Q: The target is a CRISPR-associated protein from Bacillota, possibly a single domain of it.

Target sequence: MERCFLNHTNHPSDRWGKEQMRAASSYGVVEDLPFPAVLPGWTTEQVDALAAAYAARILDREPAAVLCQGESCYVFSLVTRLKAAGIPVLAACSERRVREREDEAGNIIRESQFCFVQFRGY

Starting minibinder sequence: MKKEIFKKLSEEQKELLAAIFIYKLEGTEYAKIIARYMSNDDYQKAIDYVFDNPELLEELKDDIIDFMNQ

The predicted pose of the binder on its target:
């Protein structure tokens, strides 16, 4: 079985920059497992049940690492379960960077964007 | 209880209901079967499986009612 880096976030891996893809690929083949909807009206027990179901699904895949970011209550429950099973769980750390460009009219445009820095363990 | 009502649920609601079934049936072969449907994103099939098995439906009926009244 080939090791995978499991992307469990709302950011599909085909939209990642080169640095993030390189970092994830050092763990294994990048695979997307889309982050589920966690609606604000759901109860603690319901969110925990959802996290338990995804934990079982992820454990069955035996990933080398899991990138997990999203709704806080679900993430806490899921990360707690995965760490207890010995699965490395990570968050993507980014920083805001400002760059300048000149538009076709000669104006200086200041833009900001979030740039990947590293994966950090939970 | 009629399973046709559950075809009108959103995919997110179906996923949650299937997760509740797995949670309540933890440790059984039934839970493994439902989990396999979940792994294929076949949430309606997970729900149909419970409805097609009268003993499961009886076991889970109060959980289903609670879910639907939420």
């Amino acid at each position: 079985m080939e090791r995978c880096f499991l992307n469990h976030t709302n950011h599909p891996s085909d939209r990642w920059g080169k640095e993030q893809m390189r970092a994830a690929s050092s763990y294994g083949v990048v695979e997307d497992l889309p982050f589920p909807a966690v609606l604000p009206g759901w109860t603690t027990e319901q969110v925990d049940a959802l996290a338990a179901a995804y934990a079982a699904r992820i454990l069955d895949r035996e990933p080398a690492a899991v990138l997990c970011q999203g709704e806080s209550c679900y993430v806490f429950s899921l990360v707690t379960r995965l760490k207890a099973a010995g699965i490395p769980v990570l968050a993507a750390c980014s920083e805001r960077r400002v760059r300048e460009r000149e538009d076709e009219a000669g104006n200086i445009i200041r833009e900001s964007q979030f740039c990947f820095v590293q994966f950090r363990g939970y | 209880m009629k399973k046709e009502i559950f075809k009108k649920l959103s995919e997110e609601q179906k996923e949650l209901l299937a997760a509740i079934f797995i949670y309540k049936l933890e440790g059984t072969e039934y839970a493994k079967i439902i989990a396999r449907y979940m792994s294929n994103d076949d949430y309606q099939k997970a729900i149909d499986y419970v409805f097609d098995n009268p003993e499961l439906l009886e076991e889970l009926k109060d959980d289903i009612i609670d879910f639907m009244n939420q």

All structures and binding outcomes here are computed predictions, not laboratory measurements.

What does L16I+Q70H do to the binder?

A: It is predicted to destabilize the complex severely. Binder Leu16, in helix 2, rests against target Trp42 and Gln46; isoleucine keeps both and adds Leu50. At the binder's tail, Gln70 hydrogen-bonds to target Gln46, whereas histidine finds no lasting partner. Either the lost bond or isoleucine's branching near the helix backbone could be responsible. The starting design remains the parent sequence.

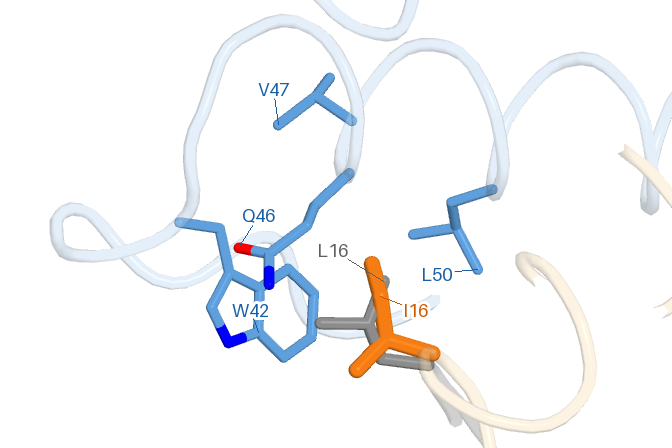
L16I is shown with the old side chain in gray, the new one in orange, and target Trp42, Gln46, Val47 and Leu50 in blue. In every panel, a dashed line is a polar contact in that particular model; the text follows the consensus of the predictions, so the two can differ.

Q: What about Y23Q, in helix 2?

A: Predicted affinity falls sharply. Binder Tyr23 hydrogen-bonds to target Asp48 and lies across Asp48, Ala49 and Ala52. Glutamine retains only Ala49, the binder shifts, and its Ser39 loses a backbone hydrogen bond to target Arg57. The broad ring probably covers these small alanines in a way that a slender polar side chain cannot.

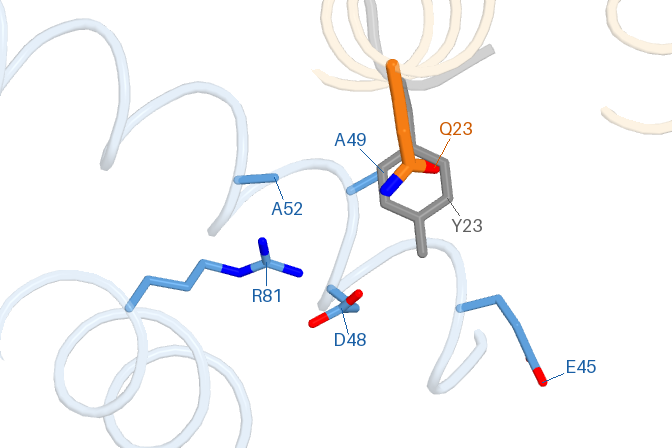
Y23Q appears beside target Glu45, Asp48, Ala49, Ala52 and Arg81.

Q: How does S39D, in helix 3, fare?

A: This candidate scores below the parent sequence. Aspartate trades serine's backbone hydrogen bond to target Arg57 for packing and a salt bridge with the same residue, while binder Tyr23 stops packing against target Asp48. Pairing opposite charges looks attractive, but it may not repay the cost of drawing them out of water.

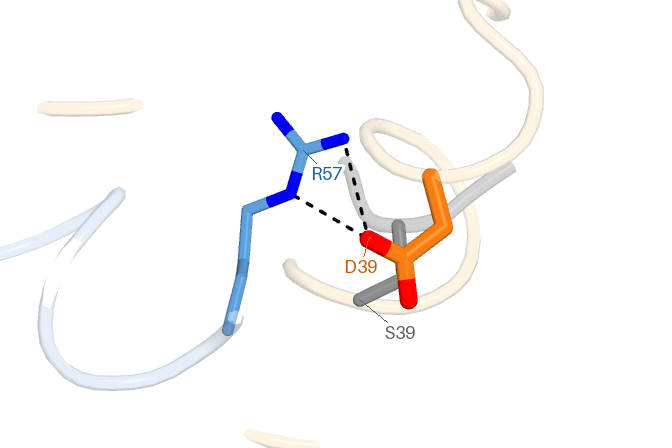
S39D is shown with target Arg57.

Q: What happens with L16Y?

A: It is computed to be strongly unfavorable. Tyrosine contacts and hydrogen-bonds to target Gln46 but gives up leucine's contact with Trp42, and the binder moves. Binder Glu12 leaves target Ala37, and binder Glu15 and Ala19 leave target Leu50. New contacts do not compensate: binder Glu15 and Glu26 form salt bridges with target Arg57 and Arg81, respectively, and binder Ile22 meets target Ala53. The ring seems too bulky for the original arrangement.

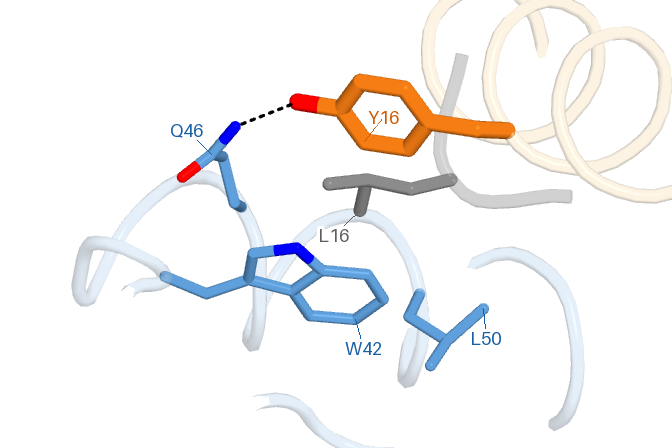
L16Y is drawn among target Trp42, Gln46 and Leu50.

Q: And L16N at the same position?

A: Asparagine is predicted to weaken binding. Where leucine sits against target Trp42 and Gln46, it only grazes Trp42 and Leu50. The same new contacts appear elsewhere as with tyrosine, while binder Glu12, Glu15 and Ser39 lose their respective contacts with target Ala37, Leu50 and Arg57. A short amide is probably a poor match for this largely nonpolar patch.

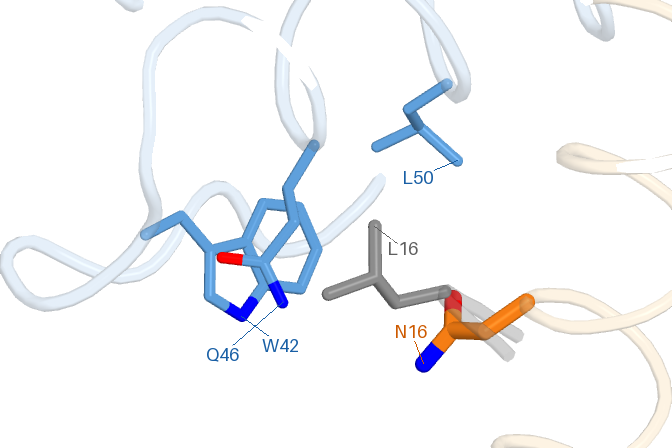
Target Trp42, Gln46 and Leu50 are shown around L16N.

Q: What does E15D+L16I give, with both edits in helix 2?

A: The candidate scores far below the parent sequence. Binder Glu15 normally lies against target Leu50 and Tyr54 and hydrogen-bonds to Tyr54, while binder Leu16 covers target Trp42 and Gln46. With both replaced, the binder cannot be placed reliably, so its new contacts are unknown. Aspartate may be too short, and both replacements suit helices less well, but their effects cannot be separated.

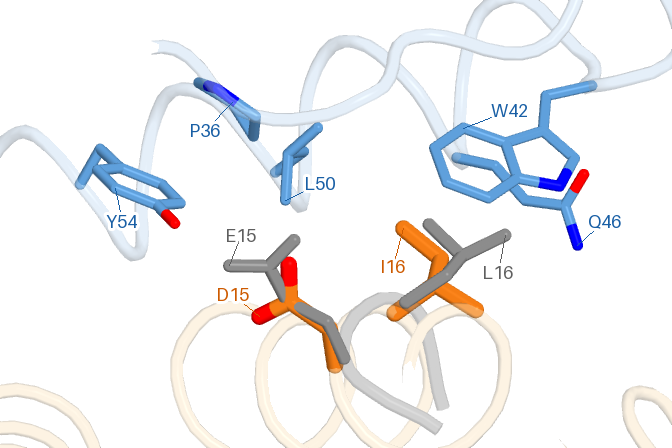
E15D+L16I appears with target Pro36, Trp42, Gln46, Leu50 and Tyr54.

Q: How about I33T, in helix 3?

A: Predicted affinity is essentially unchanged. Neither isoleucine nor threonine makes a persistent contact with the target, which plausibly explains why a smaller, more polar residue is tolerated. The parent sequence keeps Ile33.

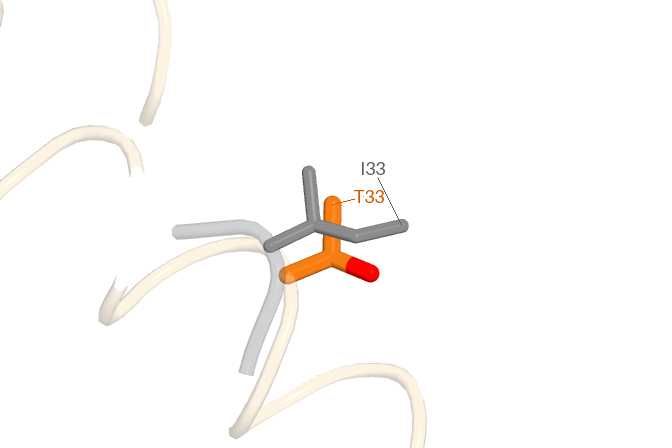
I33T is shown with no target residue near enough to draw.

Q: What is the result of E15W?

A: It is predicted to destabilize the complex greatly. No dependable bound arrangement emerges to compare with glutamate's contacts at target Leu50 and Tyr54. Tryptophan removes the hydrogen-bond-accepting carboxylate and adds a large rigid ring, and either change might disrupt the fit.

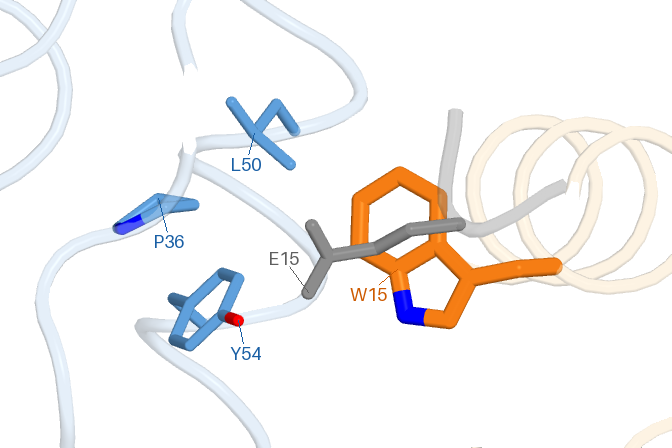
E15W is drawn with target Pro36, Leu50 and Tyr54.

Q: And Q70E, at the tail?

A: Predicted affinity falls. Glutamate hydrogen-bonds to target Gln46 just as glutamine does, so the contacts do not explain the result. The added negative charge could be a burden near acidic target residues such as Glu45, though that is conjecture.

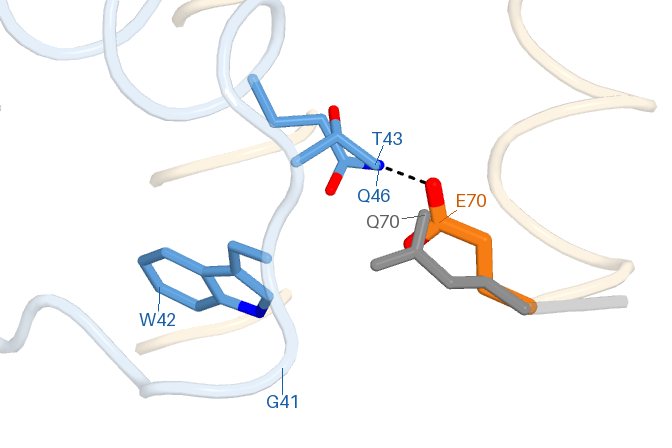
Q70E appears alongside target Gly41, Trp42, Thr43 and Gln46.

Q: What does A35L do in helix 3?

A: It is predicted to strengthen binding, and this candidate becomes the parent sequence. Binder Ala35 has no lasting target contact, but leucine reaches target Ala56 and Arg57. Binder Met38 also settles against target Ala53, and binder Ser39 against target Arg57, although binder Tyr23 loses its packing with target Asp48. The longer nonpolar side chain probably fills space beside the alanine's methyl group and the arginine's hydrocarbon stem, engaging helix 3 more fully.

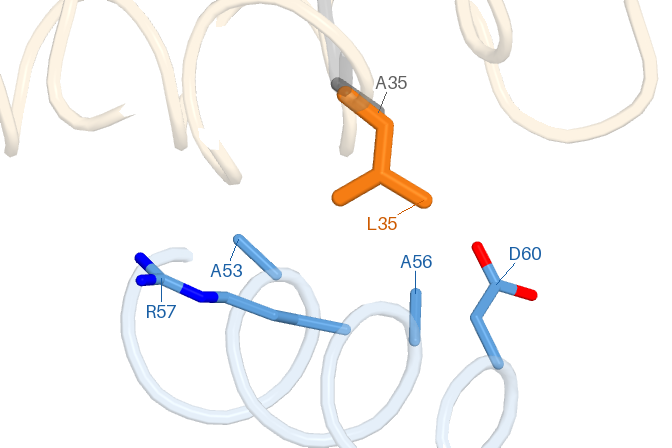
A35L is shown with target Ala53, Ala56, Arg57 and Asp60.

Q: How does A19Q+L35M, spanning helices 2 and 3, compare with that?

A: The pair is computed to be highly unfavorable. In the parent sequence, binder Ala19 touches target Leu50 and binder Leu35 meets target Ala56 and Arg57; the candidate's placement is too uncertain to assign contacts. Glutamine may crowd a space suited to alanine, but methionine could also contribute.

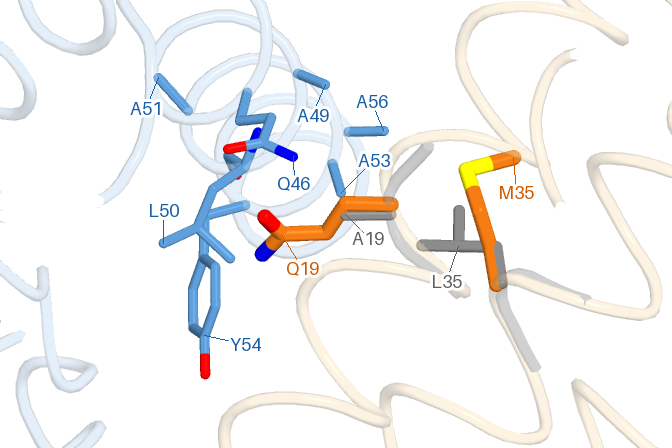
A19Q+L35M is overlaid on the parent sequence's pose, with target residues including Ala49, Leu50, Ala53 and Ala56.

Q: What about Q70Y?

A: It scores below the parent sequence. There, binder Gln70 hydrogen-bonds to both target Gln46 and the backbone of target Gly41, while tyrosine holds on to neither. Together with the glutamate result, this suggests that a neutral, flexible amide suits the tail.

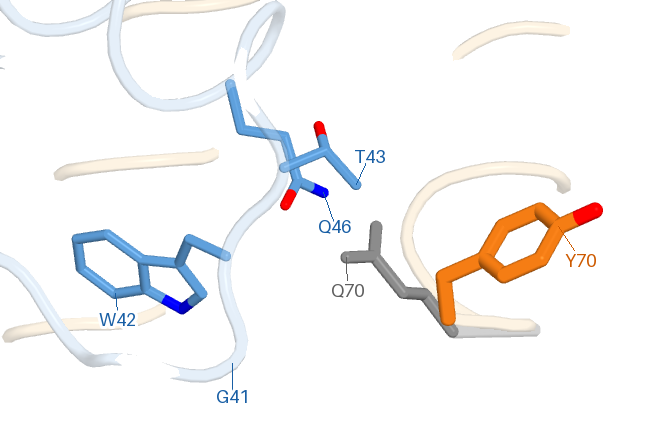
Q70Y is drawn near target Gly41, Trp42, Thr43 and Gln46.

Q: Where does E15R+L35N come out?

A: Predicted affinity falls steeply. Arginine keeps the packing with target Leu50 and Tyr54 and adds Pro36, but lacks glutamate's hydrogen bond to Tyr54. Asparagine replaces leucine's packing with only glancing contact along target Ala53, Ala56, Arg57 and Asp60, and binder Met38 comes away from target Ala53. Both edits remove plausibly useful interactions, so neither can be blamed alone.

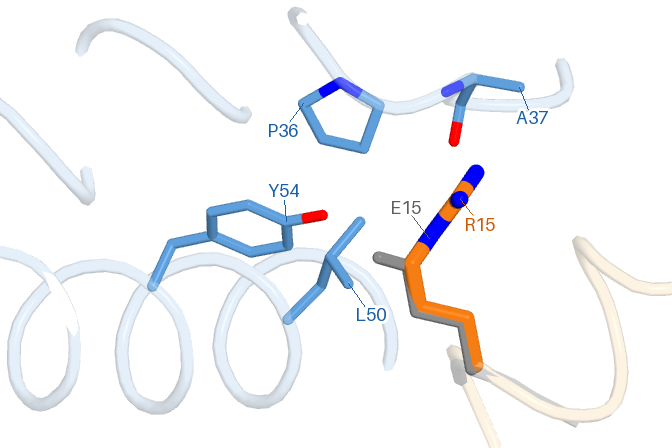
E15R appears with target Pro36, Ala37, Leu50 and Tyr54.

Q: What happens with M38F+D41E, in helix 3 and the following loop?

A: Together they are predicted to stabilize the complex, and both join A35L in the parent sequence. Binder Met38 touches target Ala53 and makes a backbone hydrogen bond to Arg57. Phenylalanine gives up that bond but lies against both Ala53 and Tyr54. Binder Glu41 preserves aspartate's salt bridge with target Arg57. Aromatic packing may help, as may the longer acid's reach, but neither edit is assessed alone.

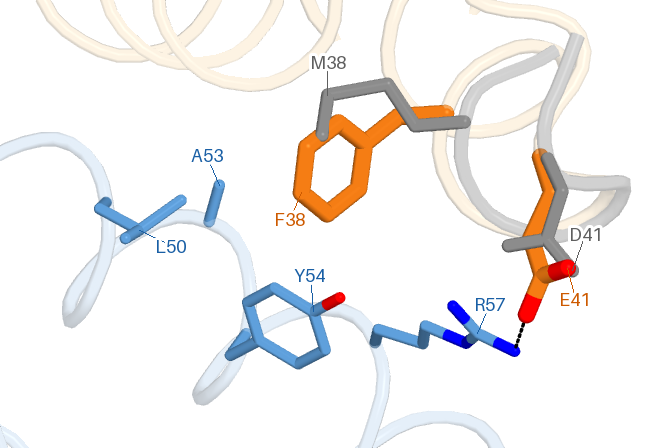
M38F+D41E is shown beside target Leu50, Ala53, Tyr54 and Arg57.

Q: And E12D+F38H, in helices 2 and 3?

A: This candidate scores about level with the parent sequence and is not carried forward. Aspartate keeps glutamate's contacts with target Ala37 and Trp42. Histidine stays against target Tyr54, leaves Ala53, and hydrogen-bonds to Arg57 through both backbone and side chain. Meanwhile, binder Ser39 loses its backbone bond to that arginine, and binder Tyr23 regains packing with target Asp48. The gains and losses may roughly cancel.

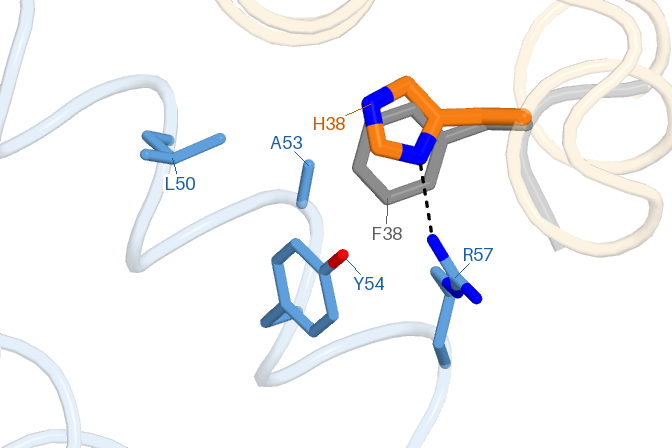
F38H is drawn with target Leu50, Ala53, Tyr54 and Arg57.

Q: How does E15L fare?

A: It is predicted to weaken binding substantially. Leucine still meets target Leu50 but loses both the packing and the hydrogen bond with Tyr54. Binder Ile22 gains contact with target Ala53, yet binder Glu12 leaves target Ala37, and the salt bridge from binder Lys24 to target Glu45 breaks. Nonpolar contact alone appears insufficient here; glutamate's polar tip may help align the whole helix.

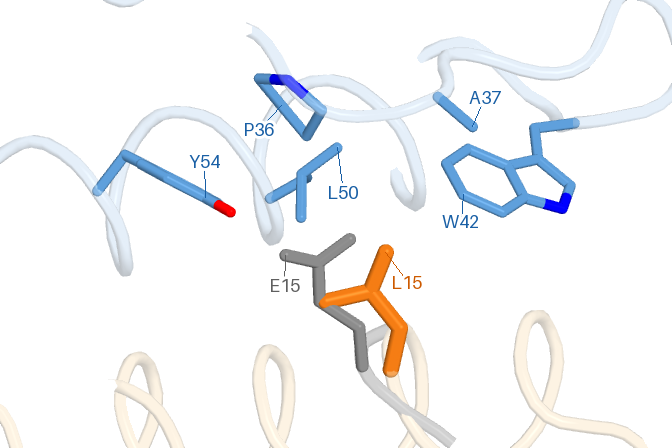
E15L appears among target Pro36, Ala37, Trp42, Leu50 and Tyr54.

Q: What does E12Q do?

A: Predicted affinity holds roughly steady, and the parent sequence keeps Glu12. Glutamine rests against target Ala37 and Trp42 as glutamate does, suggesting that this contact does not depend on a negative charge.

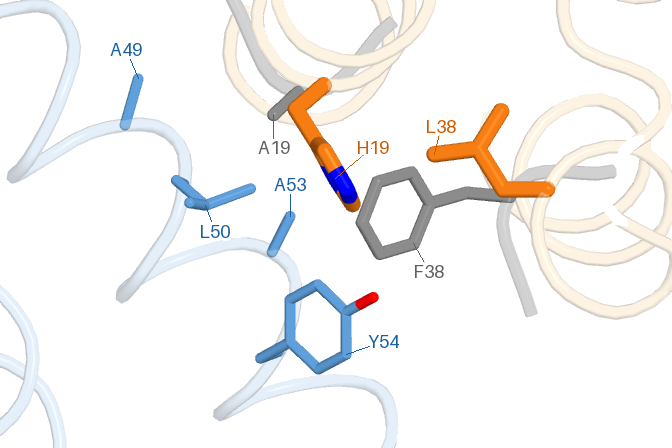
A19H+F38L is a separate candidate, shown with target Ala49, Leu50, Ala53 and Tyr54.

Q: And how does that candidate, A19H+F38L, fare? It comes just before E12Q and has the same parent sequence.

A: It is computed to be very unfavorable. Binder Ala19 ordinarily sits against target Leu50, and binder Phe38 against target Ala53 and Tyr54, but the candidate has no trustworthy placement. As with glutamine, a larger residue at position 19 may obstruct close approach, although losing the aromatic ring at 38 could matter too. Like E12Q, it is not carried forward.

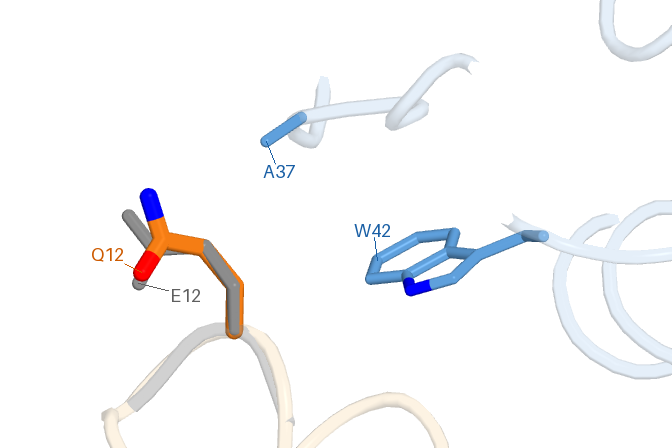
E12Q is shown with target Ala37 and Trp42.

Q: Which design is best overall?

A: The one carrying A35L+M38F+D41E, which scores far above the starting design and has a confidently predicted interface.

Final sequence: MKKEIFKKLSEEQKELLAAIFIYKLEGTEYAKIILRYFSNEDYQKAIDYVFDNPELLEELKDDIIDFMNQ

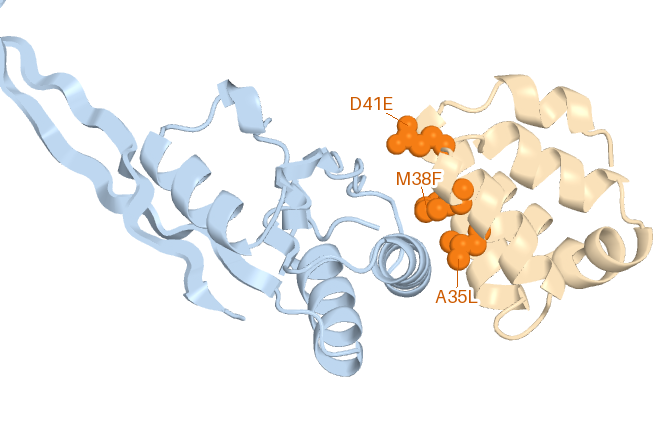
The whole final complex shows the target in pale blue and the binder in pale orange, with the side chains changed by A35L+M38F+D41E as orange spheres.

Q: What does this target want from a binder?

A: The predictions favor two helices covering a largely nonpolar surface, with polar partners at its edges. On binder helix 2, they favor Glu15 for packing and hydrogen bonding with target Tyr54, a medium-sized nonpolar Leu16 against target Trp42 and Gln46, and the broad ring of Tyr23 over target Ala49 and Ala52. Binder position 19 probably needs to stay small beside target Leu50, though that evidence comes only from paired edits. Binder Lys24 supplies a positive charge for target Glu45.

On helix 3 and its loop, the favored combination puts nonpolar Leu35 against target Ala56, aromatic Phe38 against target Ala53 and Tyr54, and Ser39 and acidic Glu41 beside target Arg57. At the tail, neutral Gln70 is the preferred partner for target Gln46. Binder positions 12 and 33 appear more tolerant.

The predictions argue against replacing binder Glu15, putting a bulky ring or short amide at 16, trading the ring at 23 for glutamine, or adding negative charge at 39 or 70. A new salt bridge alone does not ensure higher predicted affinity, especially when existing packing is lost.